# Fitting a nanobody to a Streptomyces SMI1/KNR4 family protein

The surface this nanobody covers combines an acidic helix bearing exposed leucines, neighbouring strands and a loop rich in small residues, and a rim with histidines and arginines. It belongs to an SMI1/KNR4 family protein from Streptomyces.

Target: MMIGDKEGSPSMDALRRLMPPHEGAGEVVDWPRVERAWGLRFPTDFKEFAAVYGAGSMDSHLSLMVPEISAEGRPYGEMEEETLLAQDEWDDDAVAKPEGVTAGAESLLTWGVSAGADLLCWLAQDENPDLWPVVVRIHSKDEWVLYPCGMAEFLRRLIVDDFDDYPLSLELNSGHASPRFLTHAEQRRIRESGRNPWEGIID

Starting nanobody: EVQLVESGGGLVQAGGSLRLFCAASGFKIKYYKMAWLRQAPGKRREWVALIKKRSSTEYADSVKDRFTISRDNAKNTVSLQMNSLKPEDTAIYFCARQAFGEYDLWGQGTQVTVSS

Modelled complex:
Amino acid sequence: MMIGDKEGSPSMDALRRLMPPHEGAGEVVDWPRVERAWGLRFPTDFKEFAAVYGAGSMDSHLSLMVPEISAEGRPYGEMEEETLLAQDEWDDDAVAKPEGVTAGAESLLTWGVSAGADLLCWLAQDENPDLWPVVVRIHSKDEWVLYPCGMAEFLRRLIVDDFDDYPLSLELNSGHASPRFLTHAEQRRIRESGRNPWEGIID
Amino acid sequence: EVQLVESGGGLVQAGGSLRLFCAASGFKIKYYKMAWLRQAPGKRREWVALIKKRSSTEYADSVKDRFTISRDNAKNTVSLQMNSLKPEDTAIYFCARQAFGEYDLWGQGTQVTVSS
């Protein structure tokens, strides 16, 4: 019952129970090298998520990304591209921003994309990345909504339906049931065997 | 409701050019990566070109410098300009939407035939 000496966030512990990682999940990331290339530190819960789950999808509805770097040592890959897209969307005057937020587009960092094309980001203003709140571009509402929690807590709340207003354009396929998480590599392996990775998911 | 419809295929002589179009309905292409793939008789479907959400592009080595993928978000269309066509480019060409690293929506395809 006592908290152990290995610090995991309570939200990550809850995630592991709600959404057990499959065999072979998780990625080894050279965080010092990645953080130097990206010019920032990443939240502790995100680093734990990468180690336990890695880049992949929840129920084919939400894609979670891990930062990459190019051969030339610059930010690269899906996370870099979705971050640039989020910054473009933030600068679009037609999309409502959260009240009281004065951040510029450069403060956005995208960690996830939904099937409804929502952008799940941190508002990366604080020098301590563990204090970054989640902000979501919700396409069905045509607005940005700020959530005063980290990524792991946001995911926990999403799985257990702990939001007053659902924070994505489309609900997860599993509804209130435990979602299936599959790394991109595992999805590819299953498809190459001729099967649908998401077969058997209850709507 | 949600669909992709290809057009512009046909018969063309080697060395010629052809432009394919893909019309999307029921969703906005602006928020997705879009791709062209092709399937020659008796072969597996192969990737040809990809255009990302911010319009950067990637091409298969076999078509690089000859084919150009582009998008028109206002018209909700994707196109593939094919120049310097070769008989080996003969195939059914498919427009596809990419989500989560996989193609989750396909068109019915349009036939391109390149005669020698």

All structures and binding effects here are a prediction model's presumably reasonable guesses, not measurements.

Each step mutates the reference, the best design so far. Numbering is sequential along each chain, with no antibody scheme. Target residues are labelled as such; all others belong to the binder, whose binding loops are CDR1, CDR2 and CDR3.

## The binding loops and their partners

Problem 1. Does binding survive Y31G, K33R and K52R intact?

Solution. No, it is predicted to weaken. In the reference, Y31 rests against target A117 and H139, while K33 and K52 form salt bridges with target E78 and E81, respectively. The variant has no reliable placement, and no single mutation can be blamed.

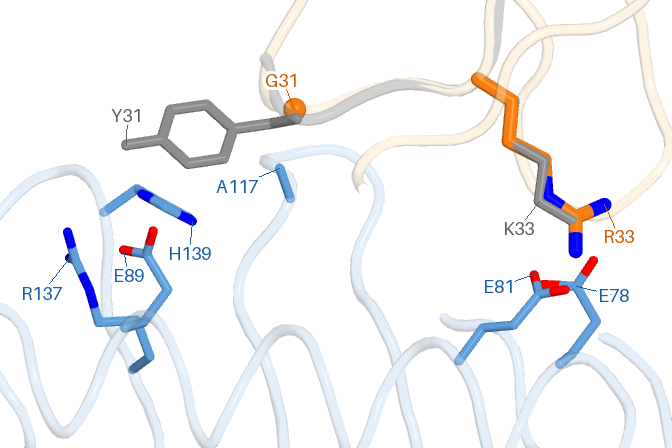
Y31G and K33R, overlaid on the reference pose near target E78, A117 and H139, with old side chains gray, new ones orange and target residues blue. Throughout, dashed lines are the polar contacts of just the one model drawn; the discussion ignores those that don't recur across predictions.

Problem 2. Does binding get worse or better with A99H?

Solution. Most likely neither, by prediction. A99 has no stable partner; histidine touches target A115 and hydrogen-bonds to its backbone. However, F100 loses contact with that residue, perhaps cancelling the gain.

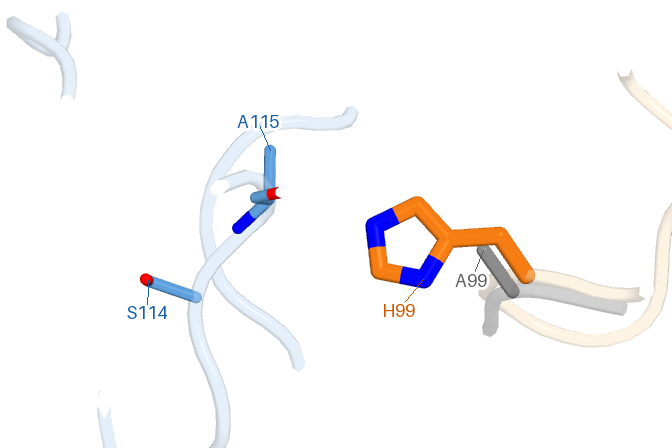
A99H beside target S114 and A115.

Problem 3. Is the interaction likely to be reinforced by K30R and Y31D?

Solution. No, the model suggests it is undermined. K30 originally pairs with target E89, and the variant cannot be placed confidently. Aspartate removes the Y31 ring and may be repelled by the acidic helix, though its effect is not isolated.

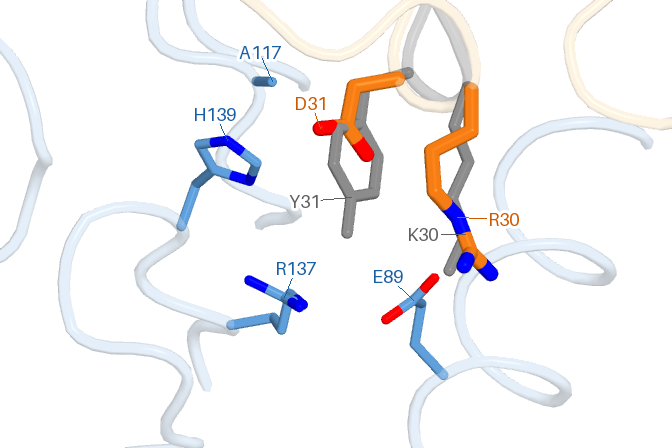
K30R and Y31D near target E89, A117 and H139.

Problem 4. Is the K30R, E102Q variant predicted to bind more strongly?

Solution. No, it appears to bind more weakly in the model, with no dependable pose. Both mutations alter salt bridge partners: arginine reshapes the charge facing target E89, and glutamine removes the charge facing target R191. Either could matter.

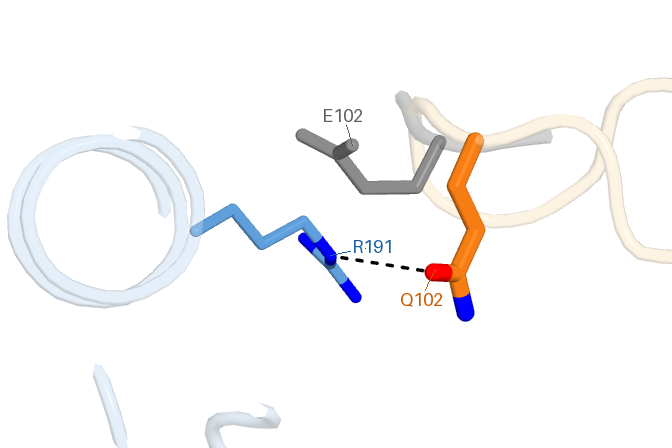
E102Q beside target R191.

Problem 5. What's the verdict on Y32I?

Solution. Unfavourable, with weaker predicted binding. Y32 only grazes target A115 and A117, so its contacts hardly explain why the pose becomes uncertain. The ring may support the shape of CDR1.

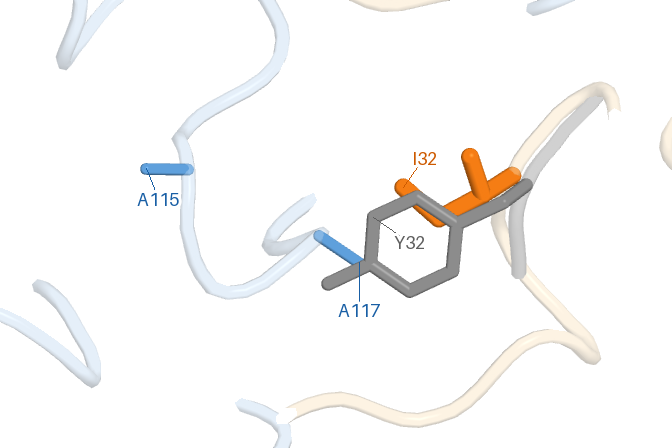
Y32I near target A115 and A117.

## The strand surface and its surroundings

Problem 6. Does binding survive F100L intact?

Solution. Yes, and it is predicted to improve. F100 lies across target S60, H61, L62, S63, S114 and A115. Leucine exchanges target S60 for target V113, and Y32 settles against target A117. A smaller, aliphatic side chain seems to fit this patch better. F100L enters the reference.

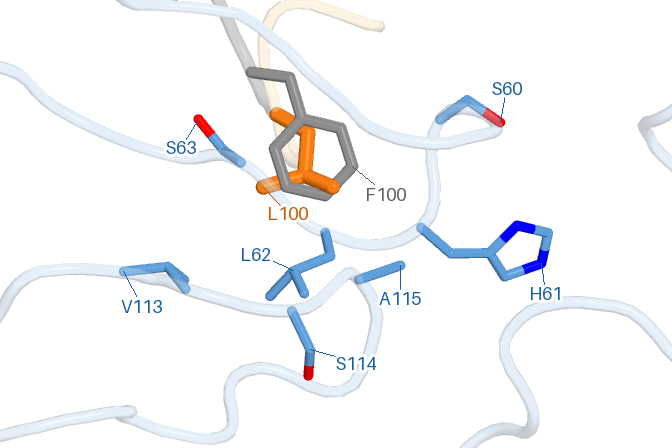
F100L among target S60 to S63 and V113 to A115.

Problem 7. Does binding get worse or better with Y31F and L100I?

Solution. Better, most likely, according to the model. Without its hydroxyl, residue 31 gives up a hydrogen bond to target E89, but still touches target E89 and H139 and adds target L85 and R137. I100 keeps leucine's partners and recovers target S60, while A99 meets target A115. Broader packing may explain the gain. Both mutations are carried forward, their shares unknown.

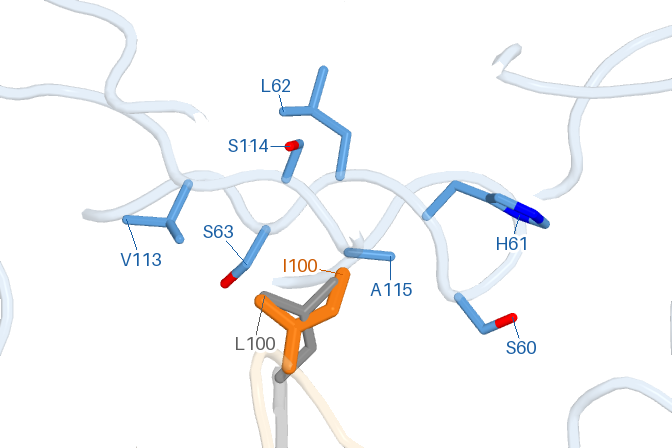
L100I among target S60 to S63 and V113 to A115.

Problem 8. Is the interaction likely to be reinforced by Y32M and K53F?

Solution. No, it is predicted to be severely undermined. The mutations remove the ring against target A117 and the charge paired with target E82, and no convincing pose emerges. Both losses may contribute.

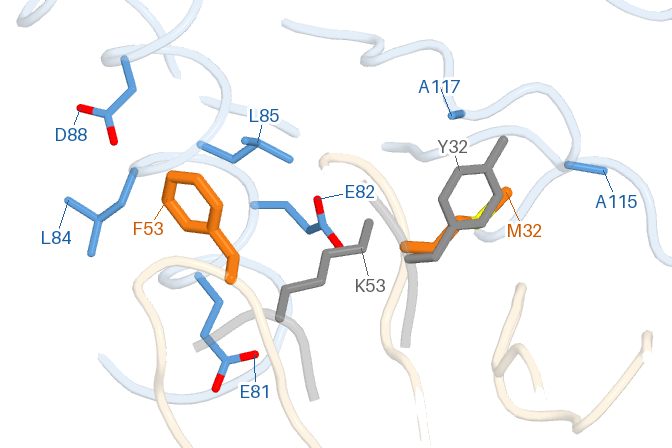
Y32M and K53F near target E82, L85 and A117.

Problem 9. Is A99H, now beside I100, predicted to strengthen binding?

Solution. No, modelled binding appears comparable. Histidine keeps alanine's contact with target A115, reaches target A117 and hydrogen-bonds to the backbone of target S114. Meanwhile I100 loses target L62 and V113, again suggesting a trade between neighbours. The reference keeps A99.

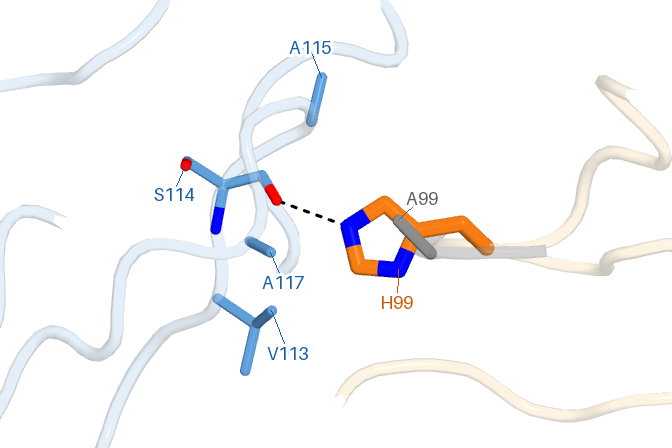
A99H beside target S114, A115 and A117.

## The CDR1 and CDR3 footprints

Problem 10. What's the verdict on K33R?

Solution. Neutral: predicted binding is about unchanged. Arginine drops lysine's salt bridge to target E78 and finds no lasting replacement, so that bridge seems dispensable. K33 stays.

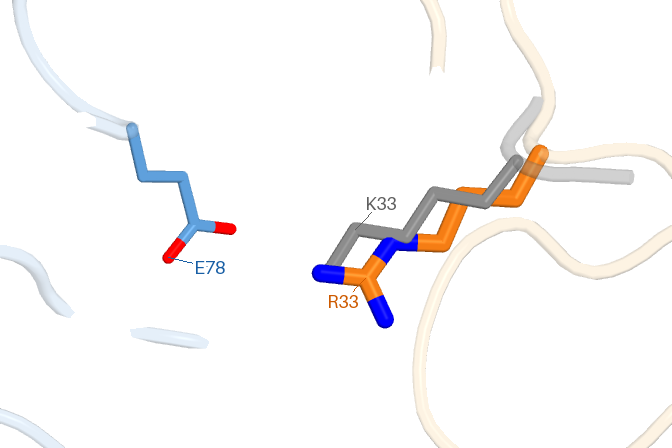
K33R near target E78.

Problem 11. Does binding survive Y32S intact?

Solution. No, it is predicted to weaken sharply. Serine loses tyrosine's contact with target A117, F31 leaves target L85, and A99 leaves target A115. New contacts from K53 to target L85 and R54 to target D88 do not compensate. These scattered shifts suggest that Y32 helps position the loops.

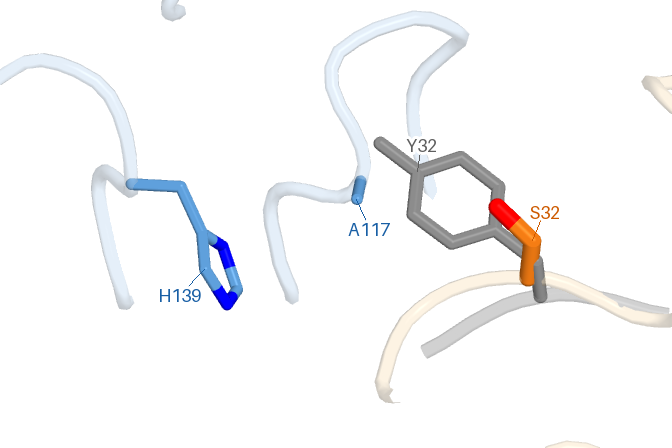
Y32S near target A117 and H139.

Problem 12. Does binding get worse or better with F31L?

Solution. Most likely neither, as modelled. Leucine retains target E89 and H139 but loses target L85 and R137, and I100 slips off target S114. Possibly in compensation, K28 and K30 form salt bridges with target D142 and D92, respectively, and K53 touches target L85.

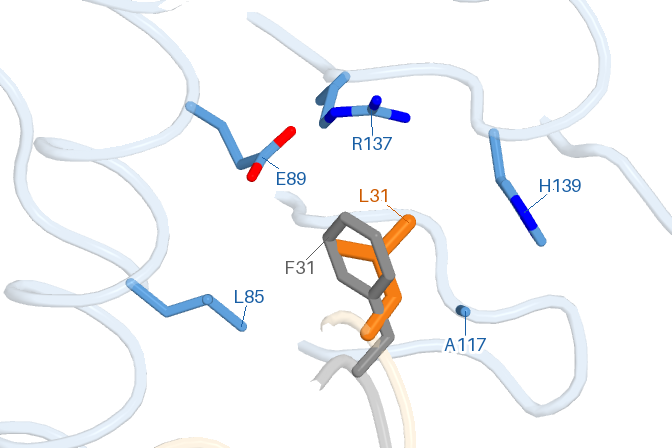
F31L among target L85, E89, R137 and H139.

Problem 13. Is the interaction likely to be reinforced by F31N?

Solution. No, it is expected to stay much as it is. Of the ring's partners, asparagine keeps only target H139, adding a hydrogen bond to it. K52 pairs with target E81, K53 touches target L85, and R54 trades target E81 for a salt bridge to target D88. Position 31 apparently can do without a ring, though the reference retains F31.

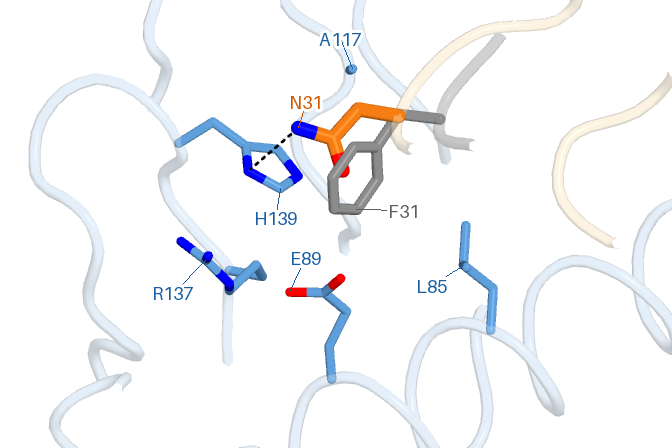
F31N among target L85, E89, R137 and H139.

Problem 14. Is the I100Y variant predicted to bind more strongly?

Solution. No, it appears to bind far more weakly in the model. Isoleucine nestles against the target's strands, whereas the tyrosine variant finds no trustworthy placement. A bulky ring with a polar tip probably fits poorly, consistent with leucine outperforming phenylalanine.

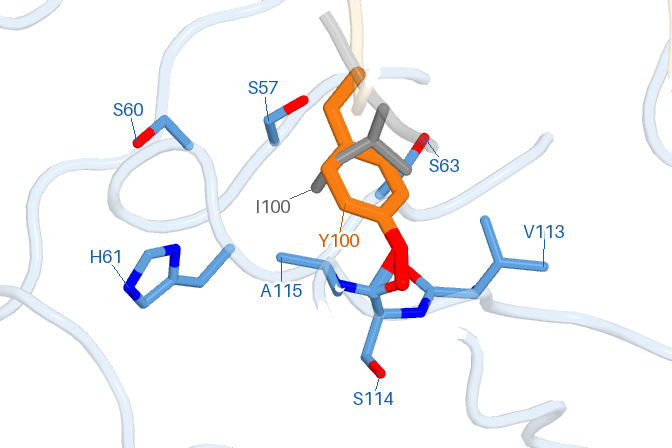
I100Y among target H61, S63, V113 and A115.

Problem 15. What's the verdict on Y32P?

Solution. Very unfavourable, with much weaker predicted binding and an uncertain pose. Proline removes the ring that meets target A117 and restricts the backbone, plausibly distorting CDR1.

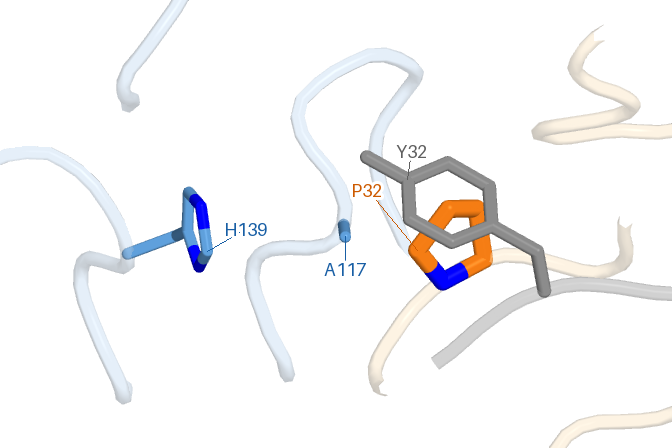
Y32P near target A117 and H139.

Problem 16. Does binding survive K33H and E102K intact?

Solution. No, computed binding weakens. H33 lacks the salt bridge to target E78, and residue 102 goes from brushing target W198 to brushing target S60, while F31 gains target A117. Since K33R loses the same bridge harmlessly, the charge reversal is a suspect, but histidine may carry its own cost.

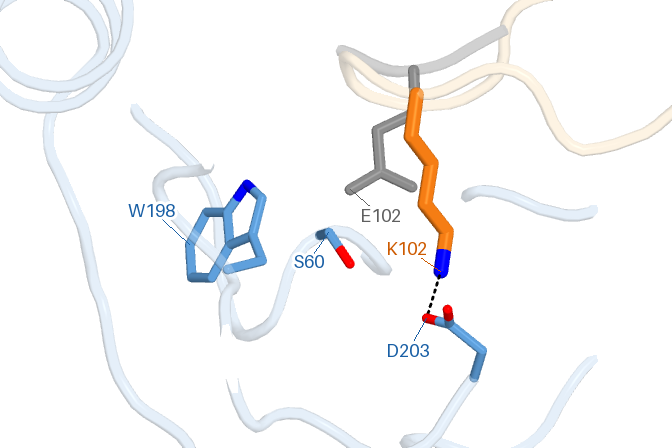
E102K near target S60, W198 and D203.

## The acidic helix and the rim

Problem 17. Does binding get worse or better with R54M?

Solution. Better, most likely, by prediction. Arginine lies against target E81 and L84 without a salt bridge in this reference. Methionine keeps those partners and adds target L85, which F31 releases, while S56 hydrogen-bonds to target E81. A flexible nonpolar chain seems to suit the helix's leucines. R54M joins the reference.

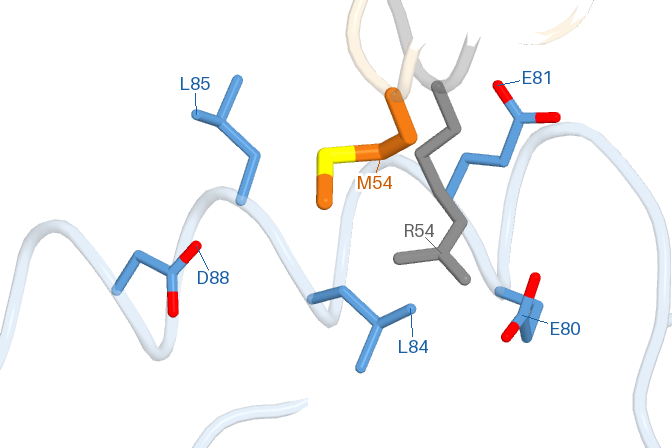
R54M beside target E81, L84 and L85.

Problem 18. Is the interaction likely to be reinforced by K28R, A99H and G101H?

Solution. Yes, the model suggests it is reinforced. K28 and G101 have no steady partners. R28 forms a salt bridge with target D142, despite approaching the positive target R137. H101 hydrogen-bonds to target E78 and H184, resting against the latter. H99 keeps alanine's contact with target A115, adds target A117 and hydrogen-bonds to the backbone of target S114 and A115.

Elsewhere, K30 pairs with target D88, K53 and M54 gain backbone hydrogen bonds to target E81, and I100 loses target S60 and L62. The wider polar network may explain the gain, but no mutation earns sole credit, and A99H alone is neutral in earlier steps. All three are kept.

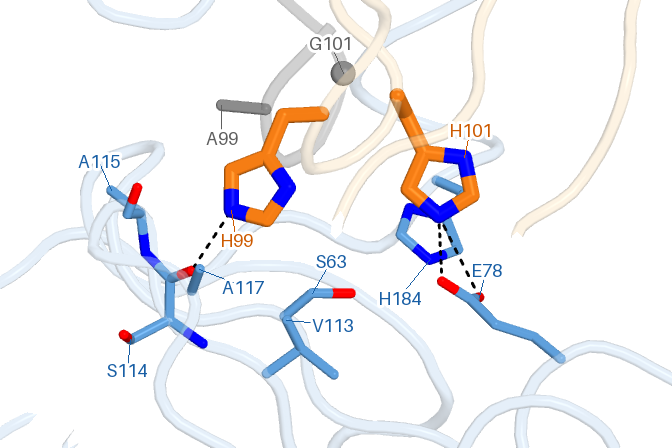
A99H and G101H among target E78, S114, A115 and H184.

## The whole interface

The best design carries K28R, Y31F, R54M, A99H, F100I and G101H. It has a confidently modelled interface and is predicted to bind far better than the start.

Final nanobody: EVQLVESGGGLVQAGGSLRLFCAASGFRIKFYKMAWLRQAPGKRREWVALIKKMSSTEYADSVKDRFTISRDNAKNTVSLQMNSLKPEDTAIYFCARQHIHEYDLWGQGTQVTVSS

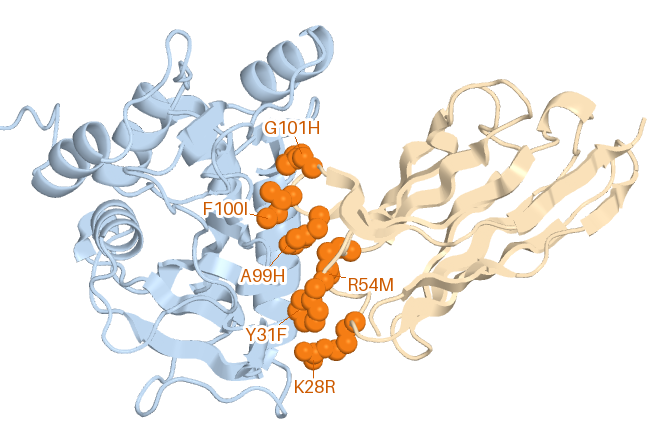
The final complex, with the target pale blue, the binder pale orange and side chains that differ from the start as orange spheres.

The predictions favour a medium-sized aliphatic residue at binder position 100 against the strands, tyrosine at 32, and methionine at 54 against target L84 and L85. Around these, the favoured design has lysines at 30 and 53 facing the acidic helix and glutamate at 102 facing target R191, although none is tested alone. Arginine at 28 and hydrogen-bonding histidines at 99 and 101 are favoured as a group. Position 31 accepts phenylalanine, leucine or asparagine, each touching target H139.

The predictions argue most clearly against replacing Y32 or putting an aromatic ring, especially tyrosine, at 100. Glycine or aspartate at 31, arginine at 30, and losing the original charge at 53 or 102 also look risky, though that evidence comes only from combined mutations.